The target is the phospholipid transport system transporter-binding protein from Nitrosomonadaceae.

Target sequence: MTEDAAKLVLREGGELSVEGSITINNVVAMVGQGIALFDCDDMVIDLTRVTEVDSSAVSMLLEWQREAGRRNCPVRFANIPLNLRSLVQLYGLSELMHVV

Starting binder sequence: SPALNARLDKSMARGKKYLSKKQLQLSRDPLKGYIDAYDKNARKLKAAIDDGDDDDAAKFRNNVDTLGRLIDVLFDAFGAVVDKAAREQRAAN

The predicted pose of the binder on its target:
């Protein structure tokens, strides 16, 4: 397990916490791990503990939203950290993100 | 993959008409990284299949599939950003 590996923690109450940095080297595994944990009612993905991000983090959130929509299992993102919010805003994608 | 790289070049050329260099870079960098990773995993998948290594083949196929989806979602999002910028430029009279 590398230093840059992020992890997903399913909390009591059904929130999914994303923890650590999200890079090109771990985003592929994280996408699949998150989808495996989708539950088919409202799911909140808490980003409070995300530390370092790049544009691959944005693509992960978008893919999670797309797959959740395909499954009729909507997700919303909570506590998007400033560094990730800045990327989303700079990318021009604020209106595409489903936030709490 | 020559097709994915050609798609990237075409998307960037269109985006240049409406978007800042920084906005272009935000899409270009992850897409290039994903395409390189996609190509690497596709080569590893072929080698695993040729060797009869079912565990590695399943792993690399999952990676190829996931990278393909990430590539598609970024191309789609970038296209939407470019479309919006183009509409805004025409409407700014």
């Amino acid at each position: 397990m590398t230093e840059d590996a992020a992890k997903l923690v399913l909390r009591e109450g059904g929130e999914l916490s994303v923890e650590g940095s999200i890079t090109i080297n771990n985003v592929v595994a994280m996408v699949g791990q998150g989808i495996a944990l989708f539950d088919c009612d409202d799911m909140v993905i808490d980003l409070t503990r995300v530390t370092e991000v790049d544009s691959s983090a944005v693509s992960m959130l978008l893919e999670w939203q797309r797959e959740a929509g395909r499954r009729n299992c909507p997700v919303r993102f909570a506590n998007i950290p400033l560094n990730l919010r800045s990327l989303v805003q700079l990318y021009g994608l604020s209106e595409l993100m489903h936030v709490v | 993959s020559p097709a994915l790289n050609a798609r990237l070049d075409k998307s960037m050329a269109r985006g240049k008409k409406y978007l800042s260099k920084k906005q272009l870079q935000l899409s270009r960098d992850p897409l290039k990284g994903y395409i390189d990773a996609y190509d690497k995993n596709a080569r590893k998948l072929k080698a695993a299949i040729d060797d009869g290594d079912d565990d590695d083949a399943a792993k690399f196929r999952n990676n190829v599939d996931t990278l393909g989806r990430l590539i598609d979602v970024l191309f789609d999002a970038f296209g939407a950003v470019v479309d919006k910028a183009a509409r805004e430029q025409r409407a700014a009279n």

All structures and outcomes here are computed rather than measured, with each swap's effect inferred from how a prediction model rates the interface.

## Step 1: Gly33

Lysine in place of Gly33, in the binder's second helix, leaves predicted binding about the same. The glycine only grazes the target's Ile24, and the lysine finds no lasting partner. The starting design remains the reference, the best so far, on which each swap is made and judged.

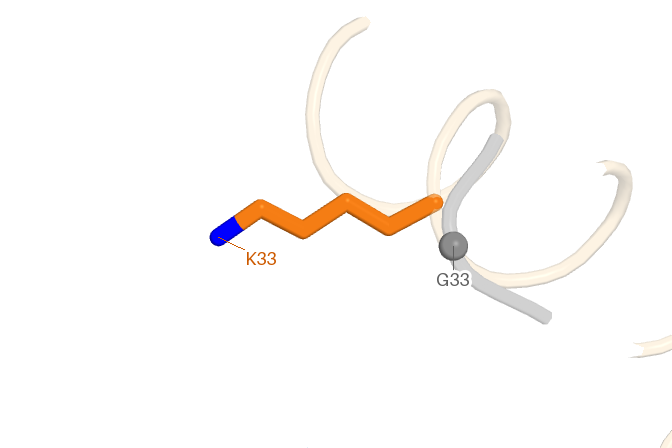
Lysine in place of Gly33, with the old residue gray and the new one orange; target residues, blue in close-ups, are too distant to be drawn here. In every panel, a dashed line is a polar contact in that particular model; the description keeps to bonds found in a majority of the models.

## Step 2: Leu26

Alanine in place of Leu26 has a neutral predicted effect, so the reference stands. Alanine still rests against the target's Leu90 and Tyr91 and keeps the backbone hydrogen bond to Tyr91, though the one to Ser55 goes. The full leucine side chain appears dispensable.

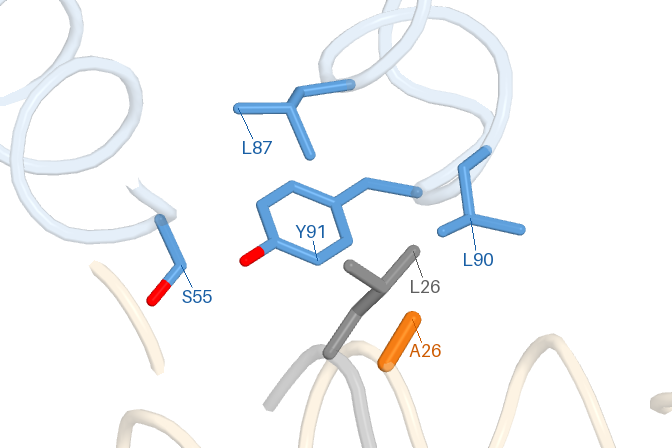
Alanine in place of Leu26, beside the target's Ser55, Leu87, Leu90 and Tyr91.

## Step 3: Arg69

Glutamine in place of Arg69, in the binder's third helix, is predicted to diminish binding. Arginine lies against the target's Glu63 and forms a salt bridge with it, whereas the shorter, neutral glutamine only brushes Glu63 and Arg66. Losing the charge pair is the likely cost, and arginine stays.

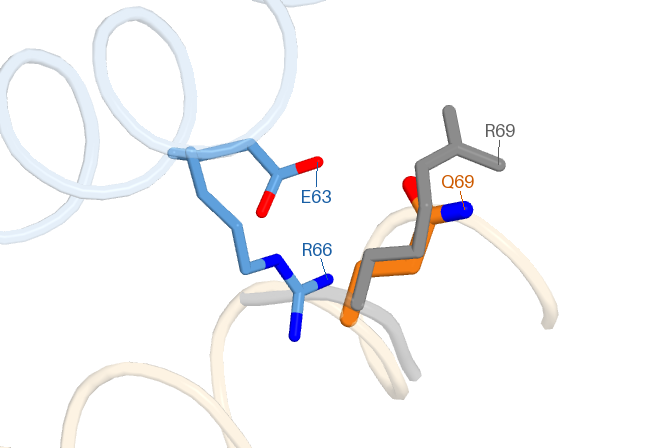
Glutamine in place of Arg69, near the target's Glu63 and Arg66.

## Step 4: Asp56

With glutamate in place of Asp56, the design performs on a par with the reference in silico. Neither acid makes a lasting contact with the target, so the extra length seems to have little to act on. The swap is dropped.

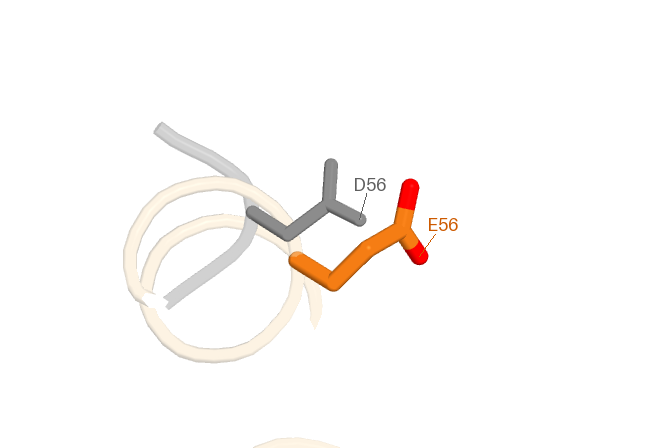
Glutamate in place of Asp56, with no target residue near enough to draw.

## Step 5: Leu70

Valine in place of Leu70 is expected to reduce affinity sharply and is rejected. Leucine fits against the target's Val31, Ser59 and Glu63, while the valine variant cannot be placed reliably on the target at all. Valine is shorter and less comfortable in a helix, and either trait could undermine this packing.

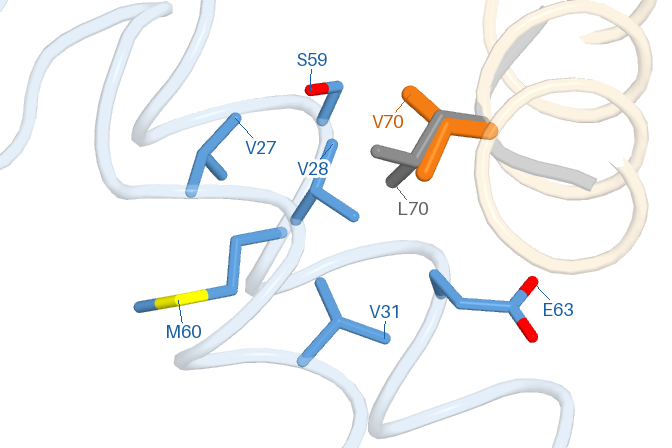
Valine in place of Leu70, overlaid on the reference's pose among the target's Val27, Val28, Val31, Ser59, Met60 and Glu63.

## Step 6: Pro30

Alanine in place of Pro30 is predicted to boost binding, and this variant becomes the reference. Proline sits against the target's Ser55, whereas alanine meets its Tyr91.

Elsewhere, the binder's Gln23 gains a hydrogen bond to the backbone of target Tyr91, its Leu70 reaches target Val27, and its Asp72 forms a salt bridge with target Arg66. In exchange, binder Leu26 loses both backbone hydrogen bonds to the target, and binder Tyr34 leaves Val27. Proline strains a helix, so removing it plausibly lets the second helix settle into a better fit.

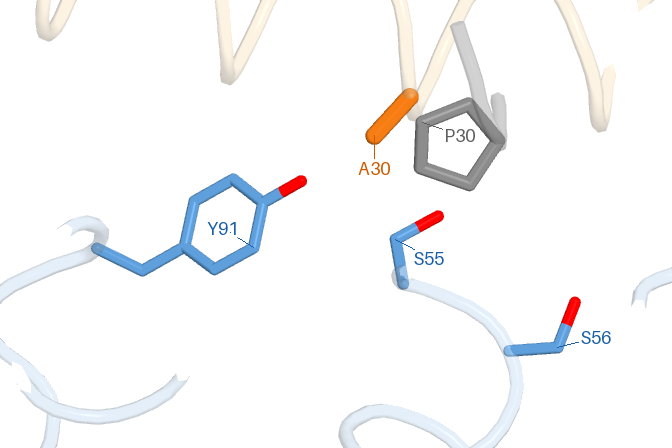
Alanine in place of Pro30, with the target's Ser55, Ser56 and Tyr91.

## Step 7: Gln23

Isoleucine in place of Gln23 underperforms the new reference in silico and is set aside. Its side chain cannot make glutamine's hydrogen bond to the backbone of target Tyr91, and it only skims Leu90. The binder's Ala30 also loses touch with Tyr91, suggesting a looser hold on this patch.

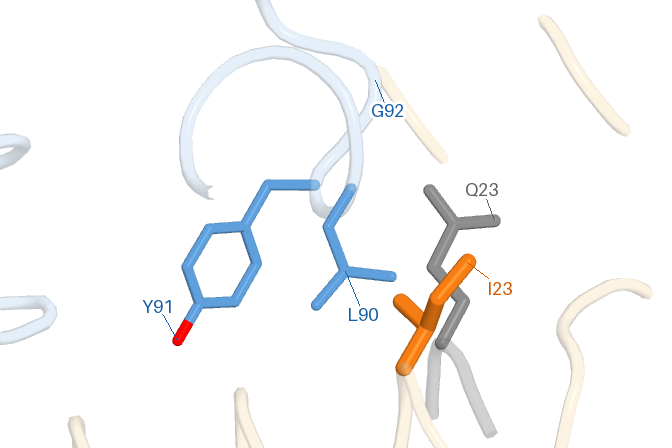
Isoleucine in place of Gln23, near the target's Leu90, Tyr91 and Gly92.

## Step 8: Leu67

For alanine in place of Leu67, the predicted effect is strongly negative, so leucine stays. Both residues touch the target's Val28, but with alanine the binder shifts. Its second helix trades contacts around target Leu87, Leu90 and Tyr91, losing the Gln23 hydrogen bond among others. Leucine's bulk probably props the binder in position.

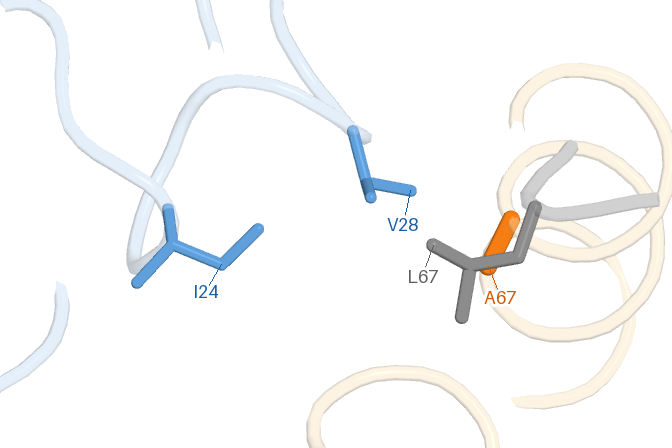
Alanine in place of Leu67, beside the target's Ile24 and Val28.

## Step 9: Asn62

The design with aspartate in place of Asn62 is expected to be a weaker binder and is not kept. Asparagine makes only glancing contact with the target's Val28, and aspartate makes none that persists. A charge may be unwelcome near this nonpolar patch, but the contacts do not explain the result.

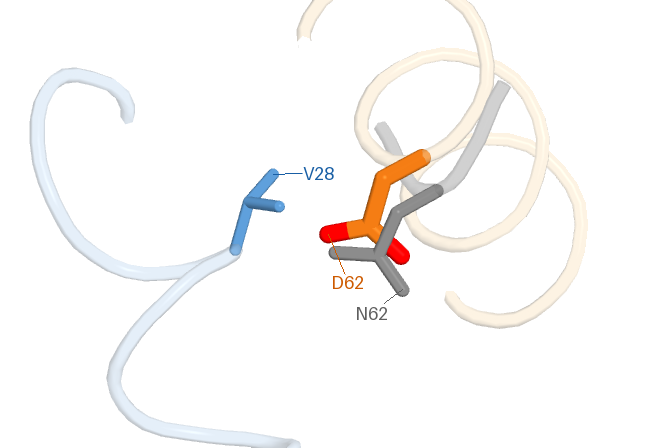
Aspartate in place of Asn62, near the target's Val28.

## Step 10: Leu70

Valine in place of Leu70, now alongside Ala30, is predicted to diminish binding greatly. Leucine here nestles among the target's Val27, Val31, Ser59 and Glu63, and valine again leaves the binder's placement uncertain. The same outcome in both backgrounds suggests that leucine's shape matters, and it is retained.

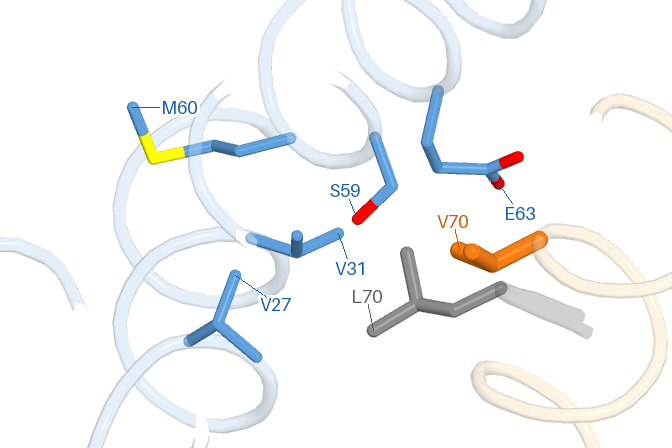
Valine in place of Leu70, with the target's Val27, Val31, Ser59, Met60 and Glu63.

## Step 11: Gln23

Methionine in place of Gln23 is expected to reduce affinity, leaving the reference unchanged. It gives up the hydrogen bond to the target's Tyr91 backbone for faint contact with Leu90, Tyr91 and Gly92. Since branched and flexible nonpolar side chains both fall short, glutamine's amide is probably what counts.

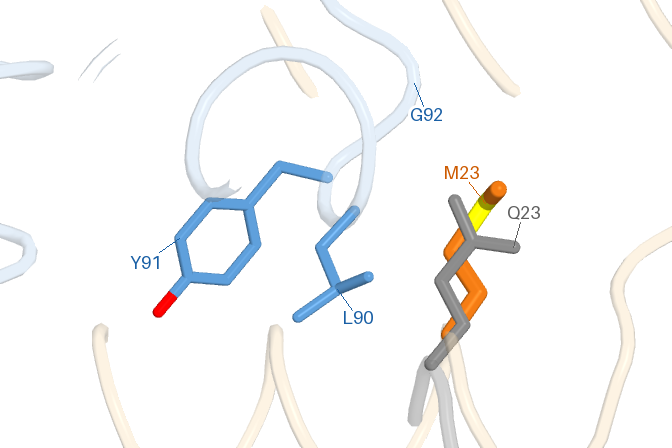
Methionine in place of Gln23, beside the target's Leu90, Tyr91 and Gly92.

## Step 12: Gly33

Lysine in place of Gly33, this time with Ala30 present, outperforms the reference in silico and replaces it. Where glycine has no stable contact, lysine lays its aliphatic stem against the target's Ile24 and pairs its charge with Asp54. The swap is neutral in step 1, and the backgrounds differ only at binder position 30, so removing the proline apparently brings these partners within reach.

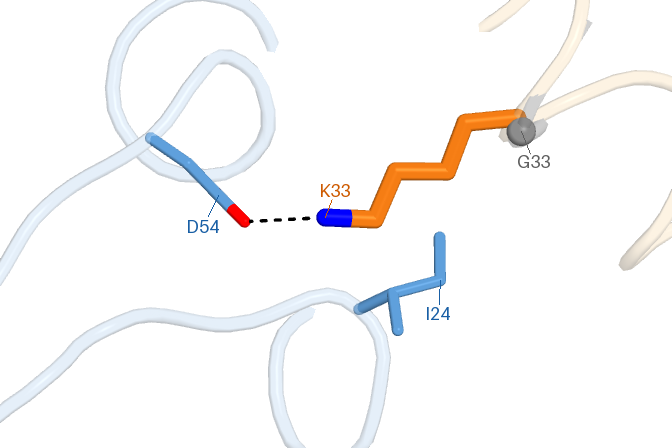
Lysine in place of Gly33, with the target's Ile24 and Asp54.

## Step 13: Tyr34

Histidine in place of Tyr34 is expected to enhance affinity substantially, and it joins Ala30 and Lys33 in the reference. Like tyrosine, it touches the target's Ile24 and hydrogen bonds to Ser59, but it nestles against Ser55 and Ser59 instead of Ser56.

On the third helix, binder Ala77 gains contact with target Leu93, and binder Phe78 with Tyr91 and Leu93. The smaller polar ring may suit this serine-rich surface better, letting the neighbouring helix close onto the hydrophobic patch.

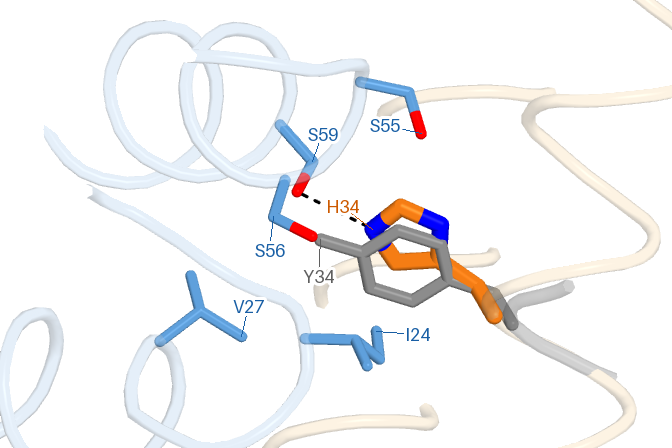
Histidine in place of Tyr34, among the target's Ile24, Val27, Ser55, Ser56 and Ser59.

## Step 14: Phe78

Methionine in place of Phe78 makes little difference to predicted binding and is not adopted. It preserves the contact with target Tyr91, but both it and binder Ala77 lose Leu93. Those Leu93 contacts are therefore unlikely to account for the previous gain by themselves.

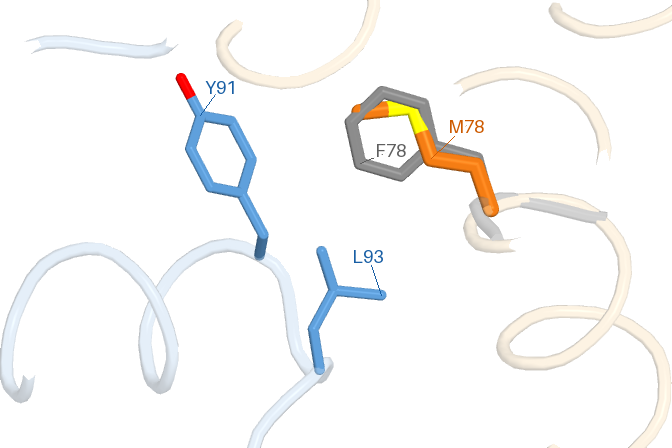
Methionine in place of Phe78, beside the target's Tyr91 and Leu93.

## Step 15: Lys33

With alanine in place of Lys33, expected affinity is essentially unchanged, and the reference keeps lysine. The salt bridge to target Asp54 disappears and contact with Ile24 fades, while binder His34 picks up target Ser56. The bridge thus seems optional with His34 present. Lysine and alanine both favor a helix more than glycine does, which may be a shared benefit.

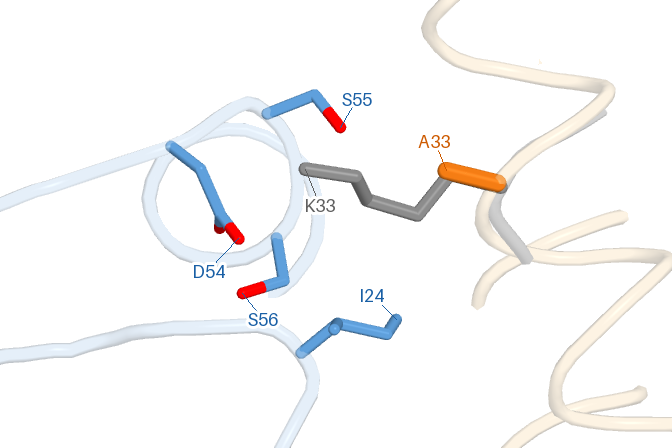
Alanine in place of Lys33, near the target's Ile24, Asp54, Ser55 and Ser56.

## Step 16: Ala77

The predicted effect of tryptophan in place of Ala77 is negative, so alanine stays. Alanine touches only the target's Leu93, while tryptophan adds Leu62, Tyr91 and a hydrogen bond to the Tyr91 backbone. However, binder Phe78 loses Tyr91 and Leu93, and binder Asp72 loses its salt bridge to target Arg66. The large ring seems to win its contacts at its neighbours' expense.

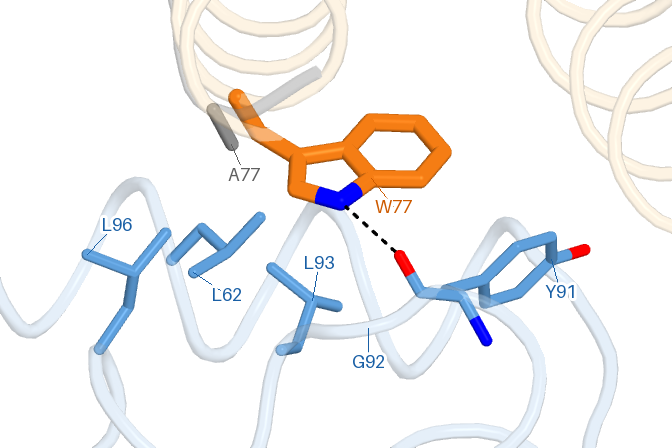
Tryptophan in place of Ala77, among the target's Leu62, Tyr91, Gly92, Leu93 and Leu96.

## Step 17: Val73

Methionine in place of Val73 underperforms in silico and is dropped. It keeps valine's contacts with the target's Leu62, Glu63 and Arg66 and adds Ser59, but binder Ala77 comes away from target Leu93. The longer side chain may wedge the surfaces apart.

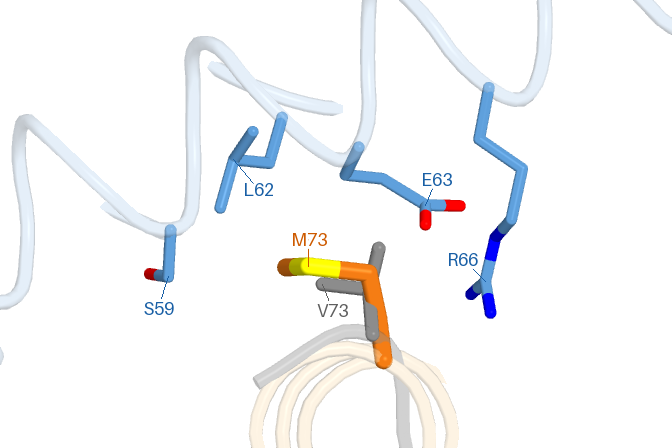
Methionine in place of Val73, with the target's Ser59, Leu62, Glu63 and Arg66.

## The final design and what the target favors

The best design overall is the one from step 13, with alanine in place of Pro30, lysine in place of Gly33 and histidine in place of Tyr34. It is expected to be a much stronger binder than the start, and its interface is modelled with confidence.

Final binder sequence: SPALNARLDKSMARGKKYLSKKQLQLSRDALKKHIDAYDKNARKLKAAIDDGDDDDAAKFRNNVDTLGRLIDVLFDAFGAVVDKAAREQRAAN

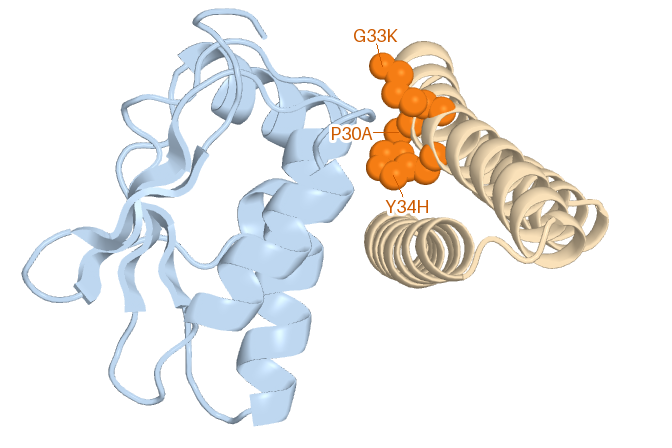
The whole final complex, with the target pale blue, the binder pale orange and the side chains that differ from the start as orange spheres.

The predictions favor a binder whose third helix sets full-sized leucines at positions 67 and 70 against the target's Val27, Val28 and Val31 patch. Further along, they prefer compact side chains at binder positions 73 and 77, facing target Leu62 and Leu93, and accept phenylalanine or methionine at 78 against target Tyr91. Complementary charges border this core. Binder Arg69 pairs with target Glu63, and binder Asp72 and Lys84, neither varied here, pair with target Arg66 and Glu95.

On the second helix, the predictions favor histidine at 34 to hydrogen bond with target Ser59, glutamine at 23 to reach the target's Tyr91 backbone, alanine at 30, and lysine or alanine at 33. They weigh against proline at 30, nonpolar replacements at 23, aspartate at 62, loss of the positive charge at 69 and added bulk at 73 or 77, and most heavily against shortening the binder's Leu67 or Leu70.